Side-chain swaps in a minibinder against a haloacid dehalogenase

The target, a haloacid dehalogenase from Verrucomicrobiota (possibly one domain of it): MLRALIFDFDGLMVDTETAIIDAWTRIHADDGFTPRHEVLRALVGHVDFKIDVWSAYPDNHDKAALDLRWRESARRMMYAAPVLPGVESLLAEAKAAGLKLAVASNSSRKHVHGHLRHRKLEQWFDTICTRDEVEHPKPEPDIYRLALTRLGVEPGEAIAFEDSRPGHEAAHRAGLRVIVIPGPSTRHDTFPHAIRQFASMAEATLSALAVLPPDWVAPSPDRV

The starting binder, 81 residues long: GRKERRDALNKEHIKVVSEYLNIDDAYENSGPNKESPKALALKKQLDEKKARIEALYAELTKNYPDDPAAQHTYDLWKLLI

Predicted starting complex, target first:
Amino acid sequence: MLRALIFDFDGLMVDTETAIIDAWTRIHADDGFTPRHEVLRALVGHVDFKIDVWSAYPDNHDKAALDLRWRESARRMMYAAPVLPGVESLLAEAKAAGLKLAVASNSSRKHVHGHLRHRKLEQWFDTICTRDEVEHPKPEPDIYRLALTRLGVEPGEAIAFEDSRPGHEAAHRAGLRVIVIPGPSTRHDTFPHAIRQFASMAEATLSALAVLPPDWVAPSPDRV
Amino acid sequence: GRKERRDALNKEHIKVVSEYLNIDDAYENSGPNKESPKALALKKQLDEKKARIEALYAELTKNYPDDPAAQHTYDLWKLLI
Repeated sequence: MLRALIFDFDGLMVDTETAIIDAWTRIHADDGFTPRHEVLRALVGHVDFKIDVWSAYPDNHDKAALDLRWRESARRMMYAAPVLPGVESLLAEAKAAGLKLAVASNSSRKHVHGHLRHRKLEQWFDTICTRDEVEHPKPEPDIYRLALTRLGVEPGEAIAFEDSRPGHEAAHRAGLRVIVIPGPSTRHDTFPHAIRQFASMAEATLSALAVLPPDWVAPSPDRV
Repeated sequence: GRKERRDALNKEHIKVVSEYLNIDDAYENSGPNKESPKALALKKQLDEKKARIEALYAELTKNYPDDPAAQHTYDLWKLLI
């Protein structure tokens, strides 16, 4: 029996990822530089930990000043971004049905709680699980296992909502059925472990969830 | 001169704030055990950077009260932490 819904935050409830890219792009335009294609590709793909994101600038550029401008602009744009369509409706519907609600995020406590508080959504959730509370980030299942423990529910009694490959993998590894709603940066990704993919959270009504398979059975490696 | 000193201090202020924020990100990502050797080392660096940020702010606002740069950098640091 379905007893809980567990939500990612970034890219699922608020499009924080587009804000990061738009802030970066705007800074280049304001300074008269053209962003490098390979950097944009790395930012969209969430890869490459060592890339110089300001490589279109002269060699003597002040990286620290640019990084600080980027942080400020991205934060402003993130806080101005609306809650994505269907999120508030599903939270209200689930609460009225007596479901438990959690957040499971790779982002920090200050980031997740700050955004939820700003939008008056923090009180909807029975628990909010953040990066600083677990040893390993997604795609490891740690954050989803923490959410399940705090909610007092079994994996088969919950559905996870994700927009990203690492997130859907983390939910799958925790034994959760996972629904994926890809965002702009993840719309071309594949999600082999998702039980369903929607174009928008607005499609994820409780009646739509009620027709999904009642449990997830992962393919056994021994069956081949 | 005086202008060059001010500009050097403001540049250092921005640099230390940026370094603080990068270390703070690492600290948040160090896991739940904030008493681990890794977390304690990061915390020590944060405390040192905080002290330098505060000292630079105090010197800049005392010696260059008409220059708004230090107040902007400091306010942004407070907003982002």

The site centered on a target helix carrying A64, A65, L68, R71, E72 and R75, with further contacts at target S108, K110 and R131 to V134. Every structure and outcome here reflects a model's computed view of the interface, not a laboratory measurement.

Binder helices 1 and 3 laid mostly aliphatic side chains against that target helix. Binder D25 and D24 formed salt bridges with target R71 and K110 respectively, and binder P32, in a loop, rested on target E133 and V134. Each candidate was made from and compared with the parent, meaning the best design up to that point. Swaps always refer to binder residues.

1. S18V replaced a helix 1 serine that lay against target A64. After this swap, the binder was predicted to gain affinity over the parent. Valine kept that contact and also reached target L68, which now met binder I14 in place of V17. A small nonpolar side chain probably suited this alanine and leucine patch better than a hydroxyl did. S18V was carried forward.

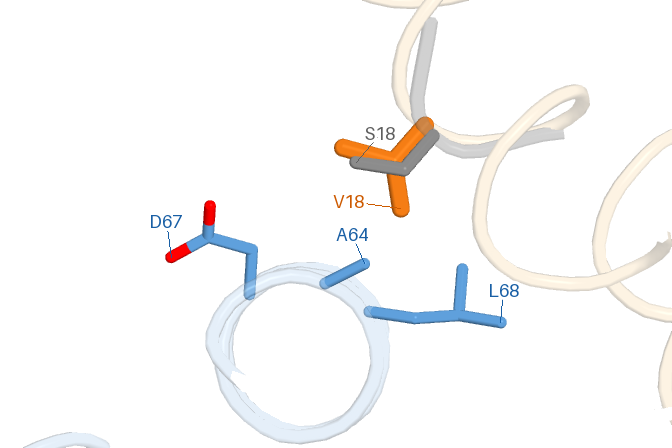
S18V is shown with the old side chain in gray, the new one in orange, and target A64, D67 and L68 in blue. Here and below, any dashes link polar atoms that lie close in one sampled model; the text goes by what most predictions agree on, which may be fewer bonds.

2. L21K changed a helix 1 leucine that rested on target R71. The candidate was flagged as probably far looser than the parent. The model could not place it reliably, so no new contacts could be read. Leucine can cover the hydrocarbon stem of an arginine, whereas lysine likely brought one positive charge up against another.

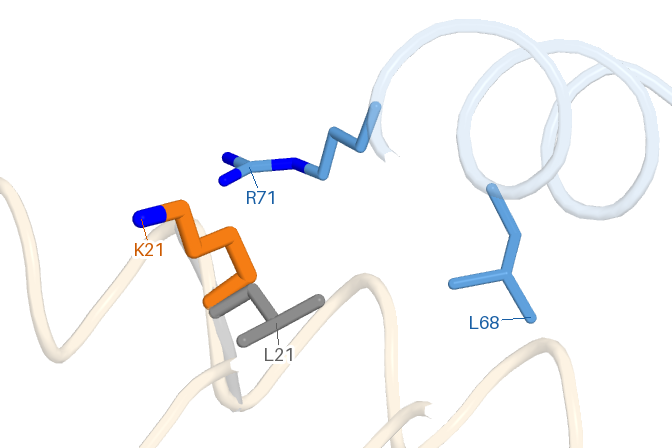
L21K is laid onto the earlier design's pose, beside target L68 and R71.

3. K11R+L80I altered a helix 1 lysine that grazed target D62 and a helix 3 leucine that nestled against target R71 and R75, with a backbone hydrogen bond to target K110. The predicted effect on binding was strongly unfavorable. Binder R11 remained marginal, while I80 only brushed the two arginines and lost the hydrogen bond. A new hydrogen bond from binder H72 to target E72 did not compensate. Branching near the backbone may have spoiled the fit at position 80, although neither swap was tested alone.

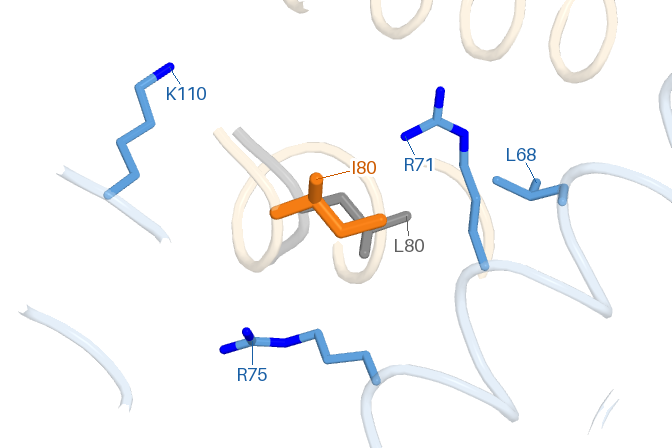
L80I is shown with target L68, R71, R75 and K110.

4. E28K+L80E changed the same leucine, along with a helix 1 glutamate that touched target S108 and sat near the like charge of target D132. After these swaps, the binder was expected to show a large loss in affinity. Binder K28 still met target S108, and E80 kept the backbone hydrogen bond but no longer lay against the arginines. Binder N29 gained packing with target R131, while binder V18 lost target L68. Losing nonpolar cover at position 80 was a plausible cause, but the charge reversal at 28 could have contributed.

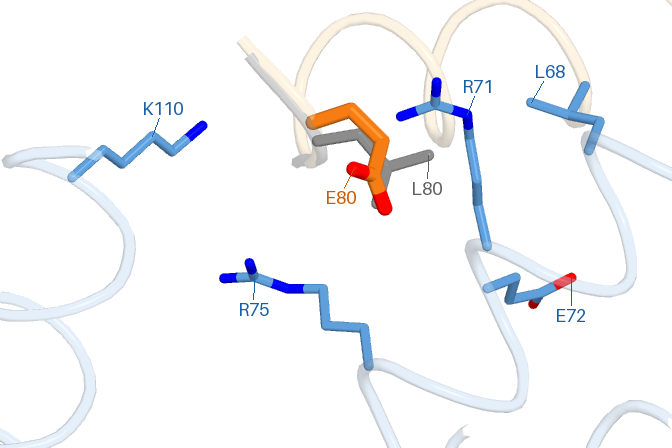
L80E is shown with target L68, R71, E72, R75 and K110.

5. V18Y+N29D replaced the valine on target A64 and L68 and a helix 1 asparagine that had a backbone hydrogen bond to target R131. The model marked this pair as probably much weaker in binding than the parent. No dependable bound structure emerged. Tyrosine may have been too bulky for the patch that valine fitted, though this candidate could not separate the two swaps.

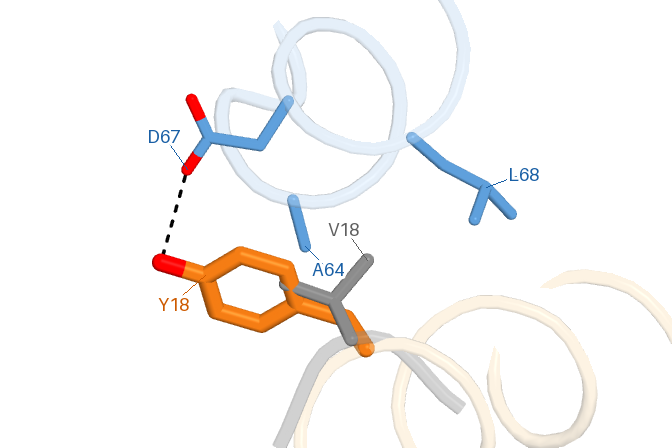
V18Y is shown with target A64, D67 and L68.

6. L40I changed a helix 2 leucine that made no consistent contact with the target. The computed effect on binding was essentially nil. Isoleucine made no lasting contact either, so a conservative swap away from the interface presumably had little to alter. The parent was retained.

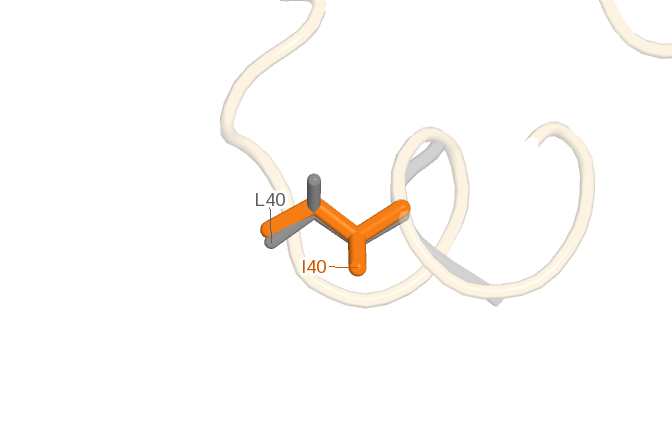
L40I is shown with no target residue near enough to draw.

7. N29D+L79K combined the swap beside target R131 with one at a helix 3 leucine that leaned on target R75. The binder was predicted to hold about the same affinity as the parent, which stayed in place. Binder D29 kept the hydrogen bond, and K79 still lay against the arginine. A backbone bond can survive a change of side chain, and lysine's long stem may have stood in for leucine. This tolerance also made V18Y the likelier culprit in candidate 5.

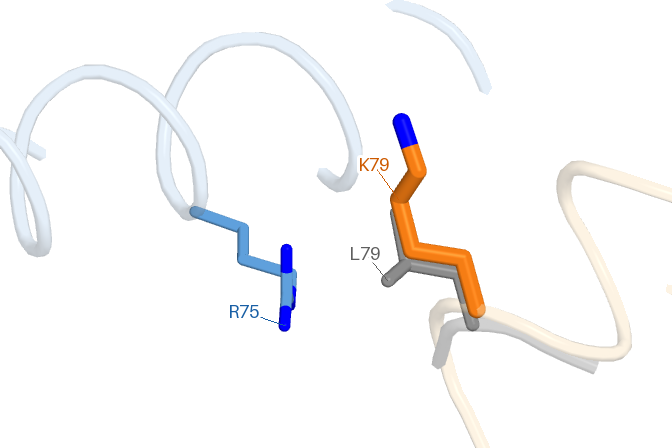
L79K is shown with target R75.

8. L21Y+L76N replaced the leucine on target R71 and a helix 3 leucine seated against target L68 and E72. The pair was flagged as probably far looser than the parent. Its placement on the target was too uncertain to assign contacts. Extra bulk at 21, a short polar side chain at 76, or both could have disrupted the nonpolar packing.

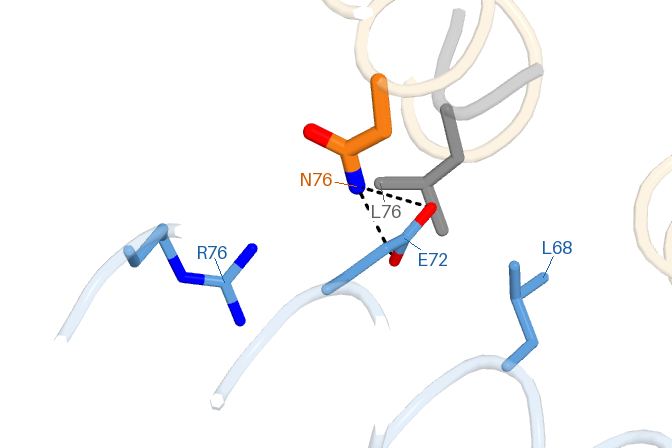
L76N is shown with target L68, E72 and R76.

9. E28D+S30A shortened the glutamate near target S108 and D132 and replaced a helix 1 serine that had no regular target contact. The predicted effect on binding was favorable. Binder D28 still touched target S108, but its charge was no longer close to target D132, and binder A30 stayed out of contact. Reduced repulsion may have helped, as may alanine's preference for helices, and the credit could not be divided. Both swaps joined S18V in the new parent.

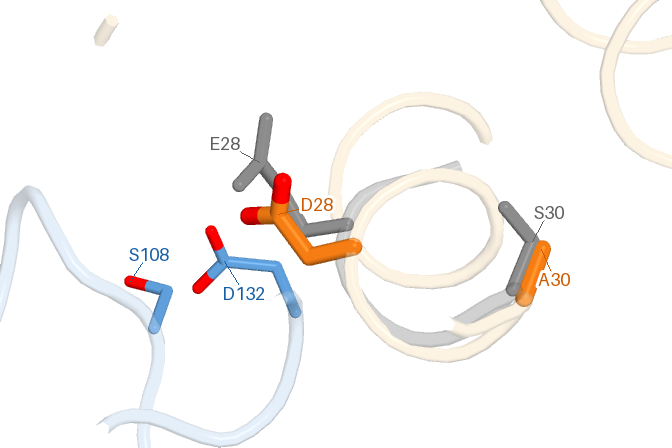
E28D+S30A is shown with target S108 and D132.

10. L21Q+G31I changed the leucine on target R71 and a loop glycine that skimmed target R131, D132, V134 and E135. After these swaps, predicted affinity fell far below the parent's. The model found no trustworthy binding arrangement. Glutamine may have been too polar to replace leucine, and isoleucine may have crowded or strained the loop.

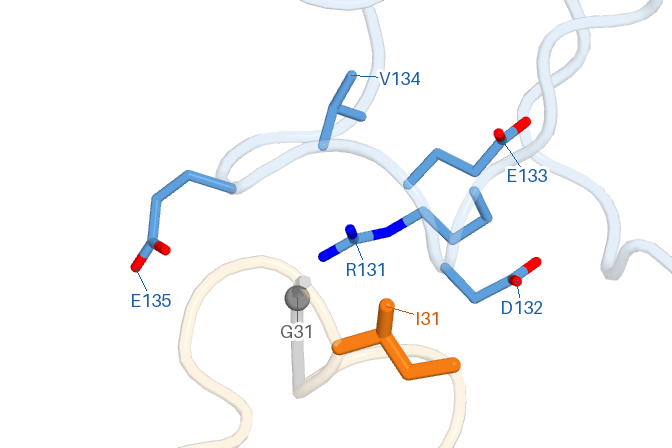
G31I is laid onto the earlier design's pose, beside target R131, D132, E133, V134 and E135.

11. K11N+L80D revisited the lysine at the edge of target D62 and the leucine contacting target R71, R75 and K110. The model rated it as probably a much weaker binder than the parent. Binder N11 stayed peripheral, while D80 lost the backbone hydrogen bond and only grazed target L68, R71, E72 and R75. Although paired with another swap each time, neither acid at position 80 formed a salt bridge, which suggested that leucine's shape mattered more there than opposite charge.

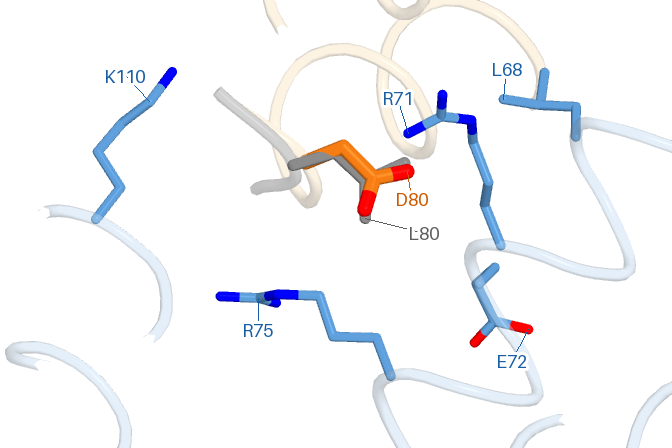
L80D is shown with target L68, R71, E72, R75 and K110.

12. L21F+L76M exchanged the leucine on target R71 and the leucine on target L68 and E72 for other nonpolar residues. The modelled effect on binding was strongly unfavorable. Both new side chains kept the same partners, so the contacts did not explain the drop.

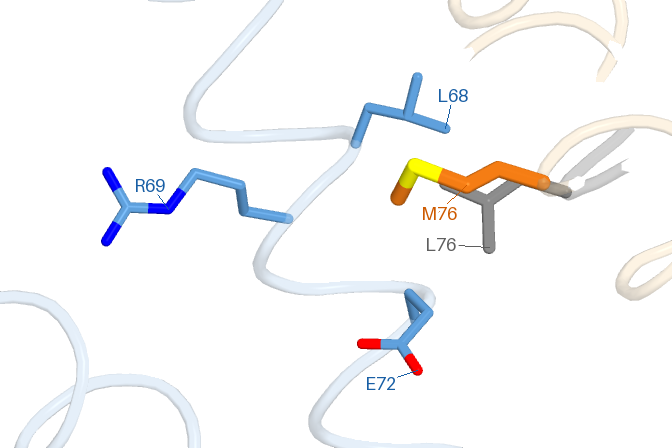
L76M is shown with target L68, R69 and E72.

13. L21Y, now alone, replaced the leucine lying against target R71. After this swap, the binder was expected to lose a great deal of affinity relative to the parent. Tyrosine still met the arginine, so no lost contact accounted for the result. Since candidates with lysine, glutamine or phenylalanine here also fared badly, the position probably needed leucine's compact aliphatic shape. L21Y could also have been enough to sink candidate 8.

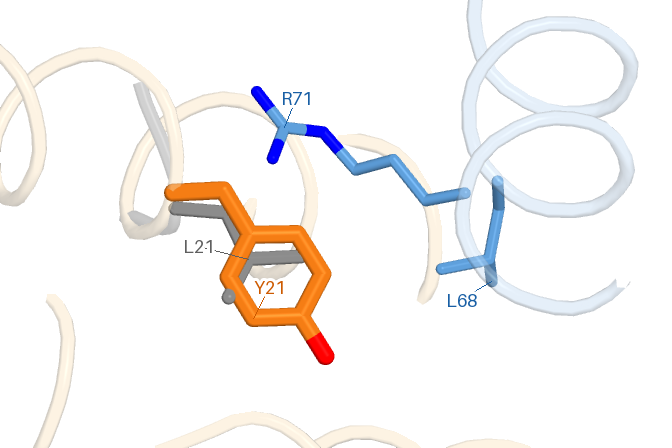
L21Y is shown with target L68 and R71.

14. K11E+L76M reversed the charge that brushed target D62 and replaced the leucine on target L68 and E72. It was flagged as probably looser than the parent. Methionine kept both partners, but binder E11 had no stable contact and binder I14 lost target L68. Repulsion from target D62 or a poorer fit of the flexible methionine could have been responsible. The loss was milder than in candidate 12, which hinted that L21F had contributed there.

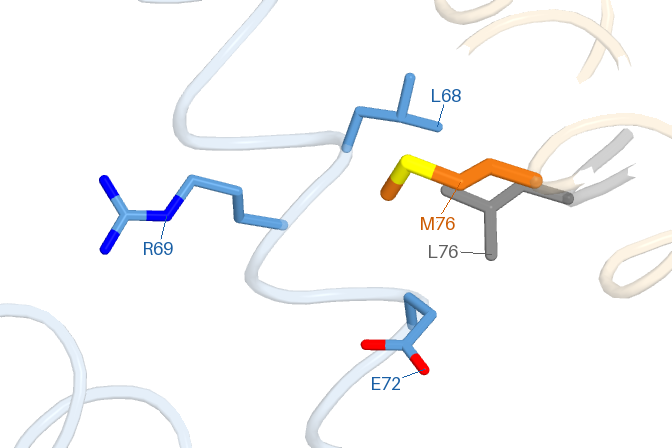
L76M is shown beside target L68, R69 and E72.

15. I81V trimmed the binder's last residue, which had a backbone hydrogen bond to target K110. The prediction showed no appreciable effect on binding. Valine made only glancing contact with that lysine, so this bond at the chain's end was apparently worth little. The swap was not kept.

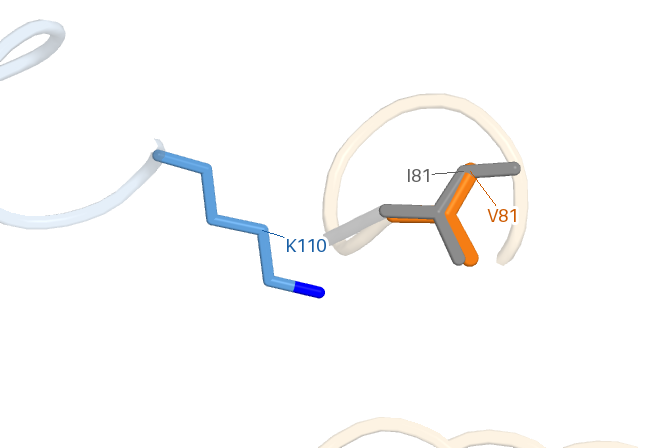
I81V is shown with target K110.

16. V18I+N22W enlarged the valine that touched target A64, D67 and L68 in this parent, along with a helix 1 asparagine hydrogen-bonded to target R71. After these swaps, the binder was predicted to lose affinity. Binder I18 kept target A64 and D67 but lost L68, while binder W22 gave up the hydrogen bond and merely skimmed target K63, D67 and R71. Either loss might have mattered.

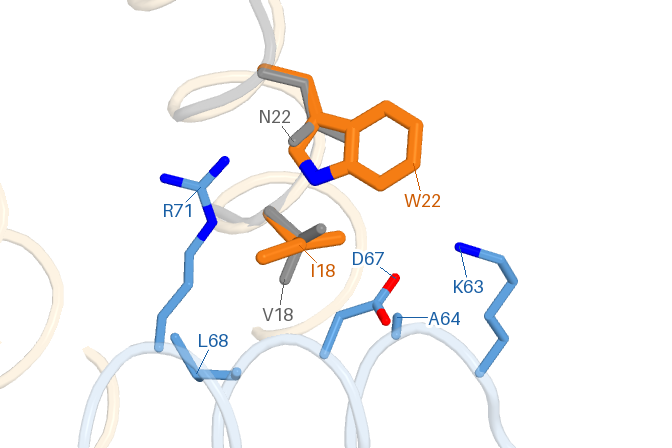
V18I+N22W is shown with target K63, A64, D67, L68 and R71.

The best design overall was candidate 9, carrying S18V+E28D+S30A. It ranked far above the start, and its interface was predicted with confidence.

Its sequence: GRKERRDALNKEHIKVVVEYLNIDDAYDNAGPNKESPKALALKKQLDEKKARIEALYAELTKNYPDDPAAQHTYDLWKLLI

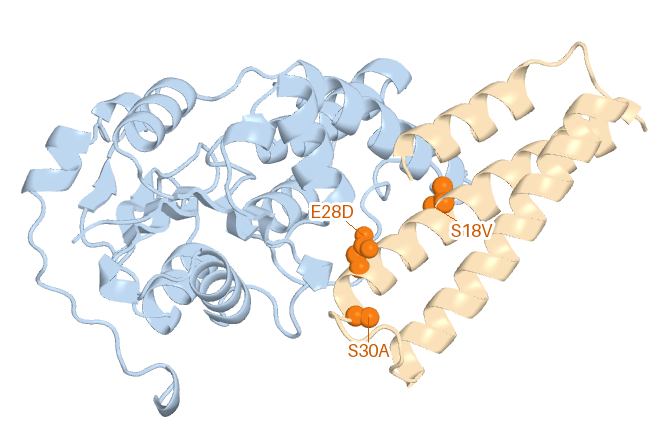
The final complex is shown with the target in pale blue, the binder in pale orange, and the side chains changed by S18V+E28D+S30A as orange spheres.

The predictions favored a binder that covered the target helix with well-fitted aliphatic side chains. Binder I14 and V18 served the patch around target A64 and L68, binder L76 covered target L68 and E72, and binder L21 and L80 lay against target R71, with L80 also reaching target R75. Polar support came from binder N22 and D25, both bonded to target R71. Near target D132, the shorter aspartate at binder position 28 was preferred, at least together with alanine at 30.

Binder positions 29, 40, 79 and 81 appeared to tolerate some change. The predictions argued most firmly against replacing binder L21. From paired swaps, they also discouraged replacing L76 or L80 and adding bulk at 18, 22 or 31. Despite its charged residues, the center of this site appeared to want snug leucine packing above all.